# A nanobody against a Uma2 family endonuclease

An arginine on a helix of the target gives this site its character, placing a positive charge beside a strand surface rich in methionines and aromatic rings. The target is a Uma2 family endonuclease from Chryseolinea soli, possibly just one domain of it, and the binder is a nanobody. Every structure here is computed, so all that is said about binding is prediction rather than measurement.

Target sequence: MLLPDLMVIAKANRTIIKEDAIHGRPDMIIEIFSPRESFHEARKRVLYQRFQIPEYHMVSPKTKETVSFILKDGKYTMSAYAHGKLHSAFLGNHTFEF

Starting nanobody: QVQLQESGGGLVQPGGSLTLSCAASGYTSSLYLMGWFRQAPGKENEGVAAIRNFGSGTTYADSVKGRFTISRDNAKDTVYLRMNSLKPEDTAIYYCASSNTDDFEPEEMDYWGQGTQVTVSS

The predicted pose of the binder on its target:
Amino acid sequence: MLLPDLMVIAKANRTIIKEDAIHGRPDMIIEIFSPRESFHEARKRVLYQRFQIPEYHMVSPKTKETVSFILKDGKYTMSAYAHGKLHSAFLGNHTFEF
Amino acid sequence: QVQLQESGGGLVQPGGSLTLSCAASGYTSSLYLMGWFRQAPGKENEGVAAIRNFGSGTTYADSVKGRFTISRDNAKDTVYLRMNSLKPEDTAIYYCASSNTDDFEPEEMDYWGQGTQVTVSS
């Protein structure tokens, strides 16, 4: 089971939340990559695509770069590249600033 | 939408060096993967090197590892291919290409440049 930095689960999908763990796939994942963690980036992207997580965001706190993916035909397609912002289609097409 | 323009090709002797550039314009904030393909006469397109807009992810063909270096300047929306220790087998038209996915295959690229000729001959 993966331990992402943040995950979002819709109310309709809440049955995957169990007492001991999340049993299923979240609706969105956010991973935060410090400079020491950047070499894990490709592994996590491949893994979350394999699990078919619908929306995935990679965030660099140092540069404030955000790369966002959505699934199109089973493949991650970059839906946004931003600086100091995170755009989420899952969360109603809101853009969060940080 | 996106235009890719290569430059830096030319004629060099074996063992020589060249640096190719690919400048992107248009909606460049949508380009995740950028890279280089090459096509020699009578051969199919070959992926040479690719670089992502996030992290340190680069990919190289086995035939160029240790000799070629890809780099990316996101502020200029430009990708570079530094080619050292050039061989006659490196003679080809080099094409810049880009995609919003991580698939580095010719049929999966969204945008293509016009190509720049590299000729390695004594």

Numbering runs sequentially along each chain, with no antibody scheme. The arginine is the target's R45, and its helical neighbour is E41. The binder reaches them and the nearby strands with Y32 in CDR1, F54 in CDR2 and several polar residues in CDR3. Each mutant is made from, and compared with, the best design so far, called the reference. Mutations are always in the binder.

## Mutant 1: R52→K, N53→H, T101→I

In CDR2, R52 lies close to the like-charged target R45, and N53 rests against the target's Y81. T101, in CDR3, only grazes target Y76 and T77. The mutant is predicted to bind far more weakly. It has no reliable docked position, so there are no new contacts to read, and the three mutations cannot be separated.

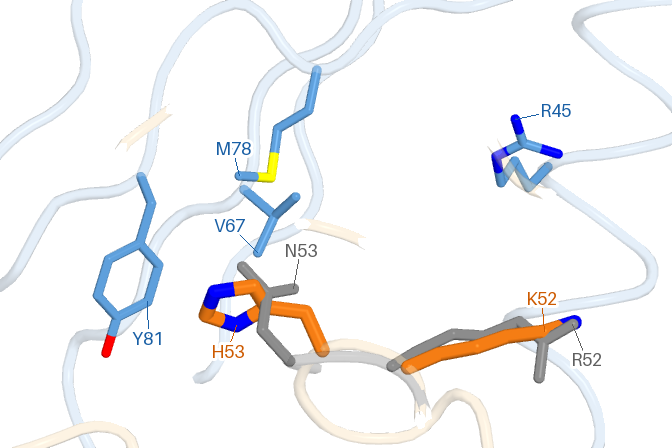
N53→H and R52→K near target R45, V67, M78 and Y81, with old side chains gray, new ones orange and target residues blue. In every panel, a dashed line is a polar contact in that particular model; the description keeps to bonds found in a majority of the models.

## Mutant 2: N100→T, T101→G

N100 in CDR3 makes a backbone-to-backbone hydrogen bond with target M78, while T101 brushes Y76 and T77. The predicted effect is strongly negative, with no dependable model of the complex. A backbone bond needs no particular side chain, but it does need the right loop shape, which a branched threonine or a flexible glycine could disturb.

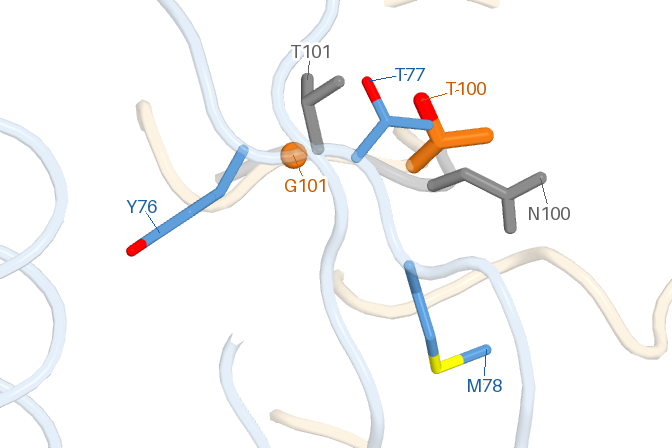
N100→T and T101→G beside target Y76, T77 and M78.

## Mutant 3: Y32→L, F54→R, T101→Q

Y32 hydrogen-bonds to target E41 and R45 and packs against R45, V67, F69 and M78. F54 nestles among target F33, E41, M58, V59, S60, E65 and V67, and T101 is peripheral. Predicted binding is much weaker, and the placement becomes uncertain. Losing two well-packed rings and putting a charge into a partly greasy pocket is a plausible cause, though no mutation is isolated.

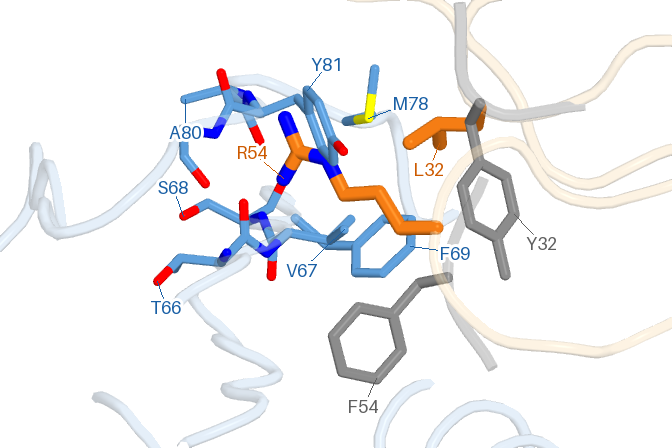
F54→R and Y32→L, overlaid on the reference pose, with target residues including V67, F69, M78 and Y81.

## Mutant 4: S30→I, N53→D

S30 in CDR1 makes only glancing contact with target M78, and N53 leans on Y81. This pair is expected to bind far more weakly and yields no trustworthy pose. Aspartate may be costly to shield from water against an aromatic ring, but the isoleucine could also be responsible.

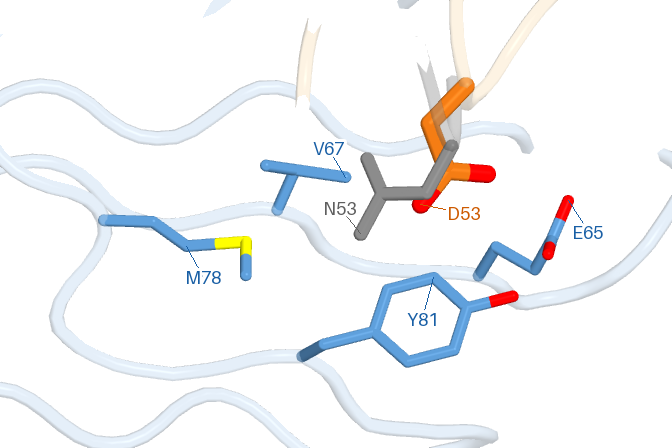
N53→D with target E65, V67, M78 and Y81.

## Mutant 5: Y32→F, N100→V

The first mutation removes the hydroxyl from Y32, which hydrogen-bonds to target E41 and R45. The second replaces N100, whose backbone pairs with target M78. The predicted effect is large and negative, and the docking is unresolved. Phenylalanine gives up polar contacts without adding packing surface, while valine branches near the backbone, like the threonine of mutant 2. Either could matter.

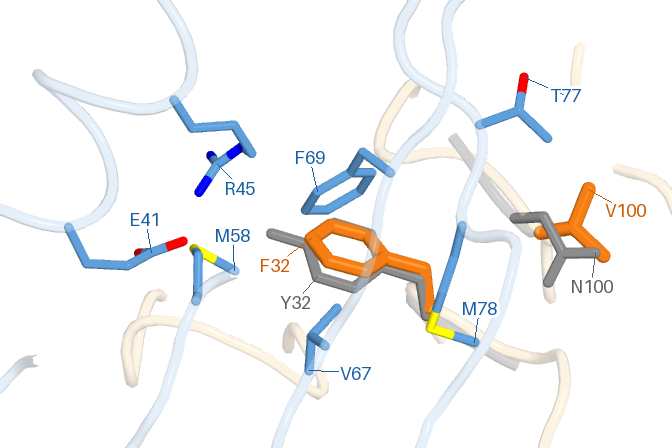
Y32→F and N100→V on the reference pose, among target E41, R45, V67, F69 and M78.

## Mutant 6: G55→L

G55 follows F54 in CDR2 and has no consistent contact with the target. With leucine here, the nanobody is predicted to bind much more weakly and finds no convincing position. Lost contacts cannot explain this. Perhaps the loop, in its present sequence, relies on glycine's backbone freedom.

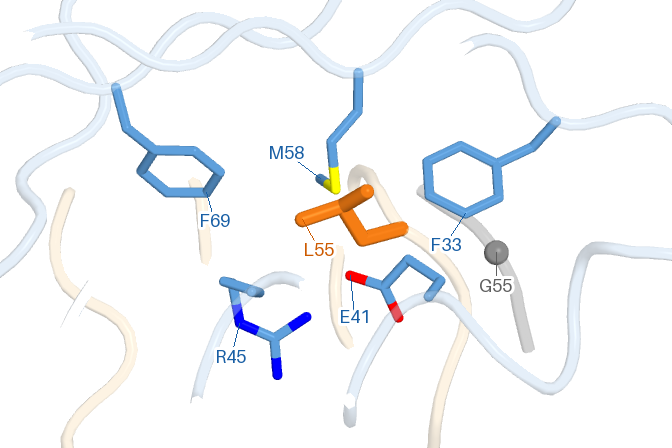
G55→L, overlaid on the reference pose, near target F33, E41, R45 and M58.

## Mutant 7: R52→I, E108→D

R52 sits near the positive charge of target R45, and E108 in CDR3 forms a salt bridge with target K75. Together the mutations have a strongly negative predicted effect, leaving no credible pose. Any relief of repulsion at position 52 is evidently not enough, and the shorter aspartate may struggle to reach K75.

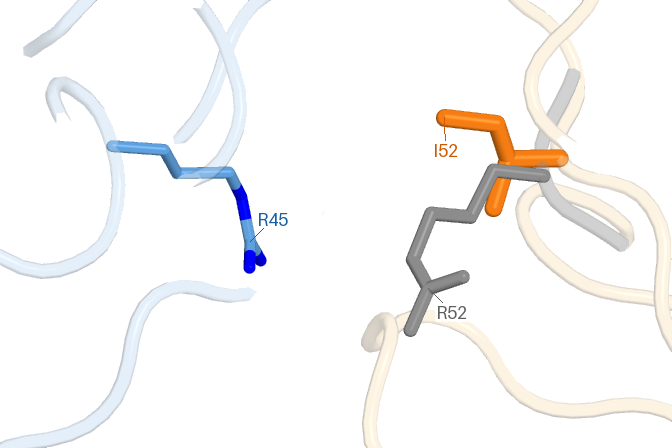
R52→I beside target R45.

## Mutant 8: Y32→V

Here the only change is to Y32, whose side chain spans target E41, R45, V67, F69 and M78. The modelled binding is far weaker, without a settled interface. Valine is probably too short to cover this patch, so hydrophobic character alone does not seem sufficient.

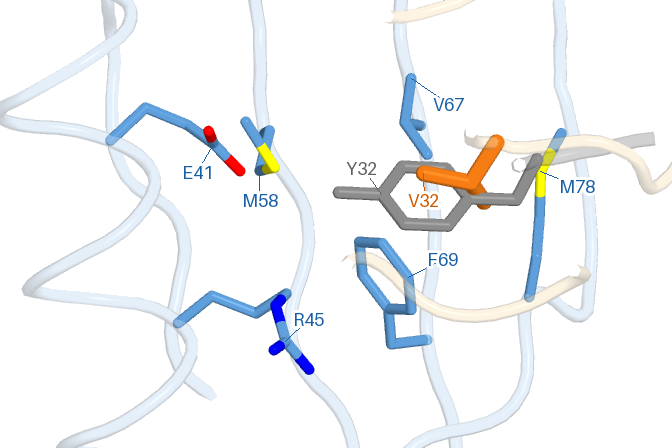
Y32→V facing target E41, R45, M58, V67, F69 and M78.

## Mutant 9: R52→W

R52, the like-charged neighbour of target R45, is now replaced on its own. The mutant is predicted to bind far more weakly and cannot be placed with confidence. Lysine, isoleucine and tryptophan have all appeared in poor designs, although only tryptophan is isolated. The contacts do not say why; R52 may help hold the binder's own loops in shape.

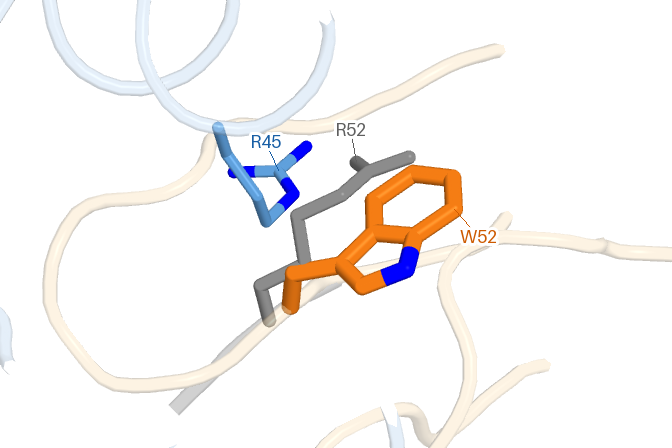
R52→W on the reference pose, next to target R45.

## Mutant 10: L31→F, Y32→W

L31 in CDR1 just brushes target M78, while Y32 supplies both packing and the hydrogen bonds to E41 and R45. This mutant is predicted to bind more tightly and becomes the reference.

W32 loses those hydrogen bonds but keeps the packing on R45, V67, F69 and M78 and extends it to M58. F31 still only skims M78. Elsewhere, the binder's S30 now packs on target Y81, S56 hydrogen-bonds to E41, and N100 adds packing on M78. The broader indole probably covers the patch well enough to repay the lost polar contacts, though a contribution from F31 cannot be excluded.

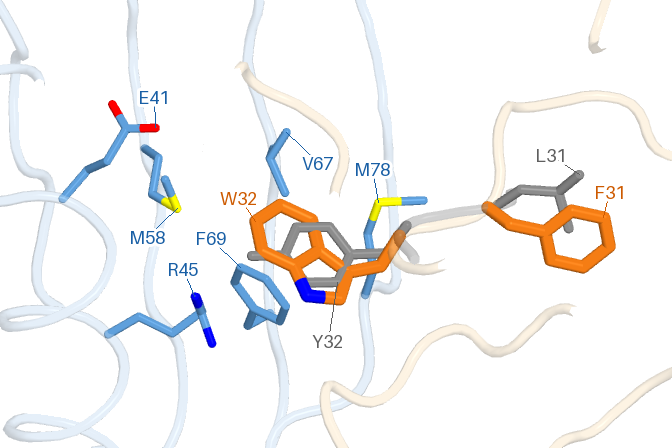
Y32→W and L31→F with target E41, R45, M58, V67, F69 and M78.

## Mutant 11: G55→Q, N100→T, D103→S

In the new reference, G55 lightly touches target E41, N100 packs and pairs with M78, and D103 lies against K75 in a salt bridge. The predicted effect is sharply negative, and no reliable pose emerges. Serine cannot supply the charge pairing, and the other two positions have featured in poor mutants already, so there are several possible causes.

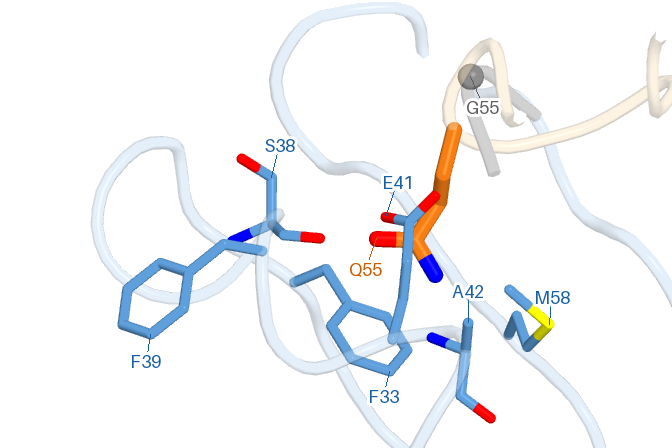
G55→Q, overlaid on the reference pose, near target F33, S38, E41 and M58.

## Mutant 12: G55→L

Leucine again replaces G55, which grazes target E41, this time with F31 and W32 present. Binding is predicted to be far weaker, with the docking in doubt. The changes in CDR1 apparently do not help CDR2 accommodate this side chain.

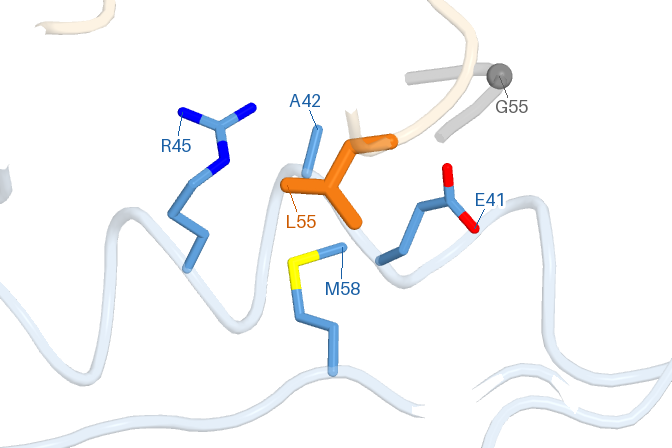
G55→L on the reference pose, with target E41, A42, R45 and M58.

## Mutant 13: S30→K

S30 in CDR1 rests on target Y81. The predicted effect is positive, and K30 is carried forward in the new reference. The lysine packs on the same tyrosine and gains no new partner. Its longer aliphatic stem may cover the ring better, and its charge could favor an aromatic face, but the contacts do not establish either.

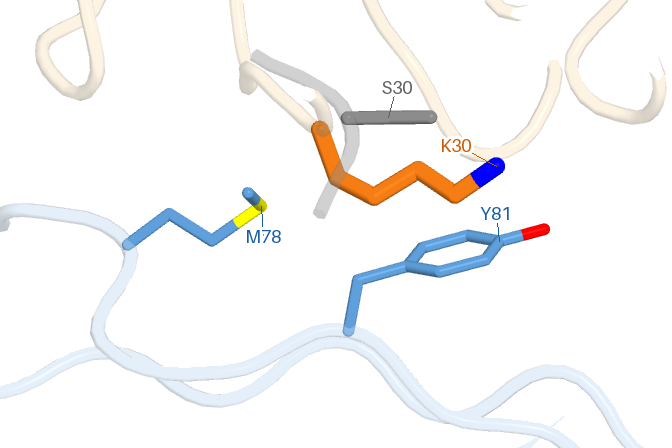
S30→K beside target M78 and Y81.

## Mutant 14: G55→L

With K30 in place, G55 has no persistent target contact, and it is once more changed to leucine. The mutant is expected to bind much more weakly and lacks a well-defined pose. The same result in three CDR1 backgrounds suggests that the obstacle is local to CDR2.

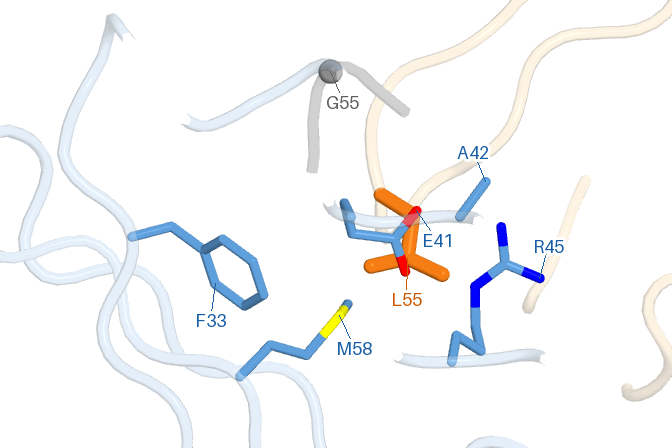
G55→L, overlaid on the reference pose, near target F33, E41, R45 and M58.

## Mutant 15: N53→I, G55→L, S56→G

N53 packs on target Y81, G55 makes no lasting contact, and S56 hydrogen-bonds to target E41. The mutant is predicted to bind more tightly, and all three mutations pass into the reference.

I53 stays on Y81, and L55 packs against target F33, S38 and E41, while G56 gives up the hydrogen bond and has no stable contact. The binder's W32 also gains packing on E41, T101 on T77 and D102 on R45. Since leucine alone is unfavorable, its success seems to depend on one or both accompanying mutations. A glycine at 56 may restore the flexibility lost at 55, and isoleucine may suit the Y81 ring, but neither is tested alone.

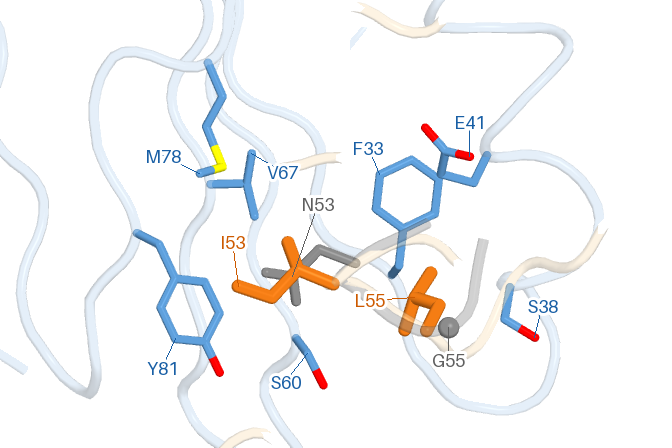
G55→L and N53→I with target residues including F33, S38, E41 and Y81.

## Mutant 16: D102→W

D102 in CDR3 packs against target R45 and forms a salt bridge with it. Tryptophan has a strongly negative predicted effect, so the reference stands. No dependable pose remains. Although an indole can stack on arginine, it probably cannot replace the charge pairing here, and it may crowd the binder's W32, which already lies on R45.

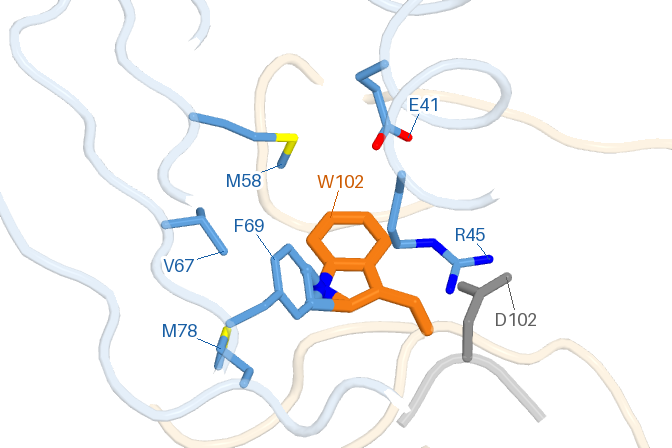
D102→W near target E41, R45, M58, F69 and M78.

## What this target wants from a binder

The best design is mutant 15, carrying S30→K, L31→F, Y32→W, N53→I, G55→L and S56→G. It is predicted to bind far more tightly than the starting nanobody, with a confidently modelled interface.

Final nanobody: QVQLQESGGGLVQPGGSLTLSCAASGYTSKFWLMGWFRQAPGKENEGVAAIRIFLGGTTYADSVKGRFTISRDNAKDTVYLRMNSLKPEDTAIYYCASSNTDDFEPEEMDYWGQGTQVTVSS

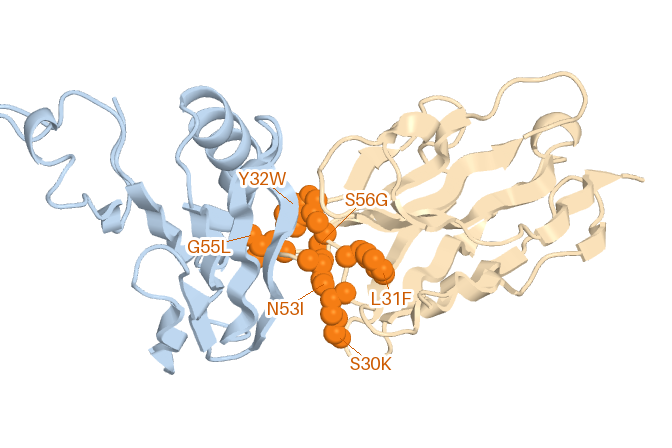
The whole final complex, with the target pale blue, the binder pale orange and the side chains that differ from the start as orange spheres.

The predictions favor two large aromatic anchors on the binder. W32 covers target M58, V67, F69 and M78 and lies against E41 and R45, while F54 occupies the neighbouring pocket around F33, M58 and V67. At the edges, K30 and I53 offer aliphatic surface to target Y81, and framework N74 hydrogen-bonds to E65 and Y81. L55 extends the packing toward target F33 and S38, but is favored only alongside I53 and G56.

In CDR3, the predictions favor keeping N100, with its backbone bond to target M78, and the acidic side chains: D102 for target R45, and D103 and E108 for K75. Of these, only D102 is tested in isolation.

The models argue against shrinking position 32, replacing G55 without changing its neighbours, and trading the charge at 102 for bulk. They also favor leaving R52 alone, even though it looks like an obvious electrostatic flaw.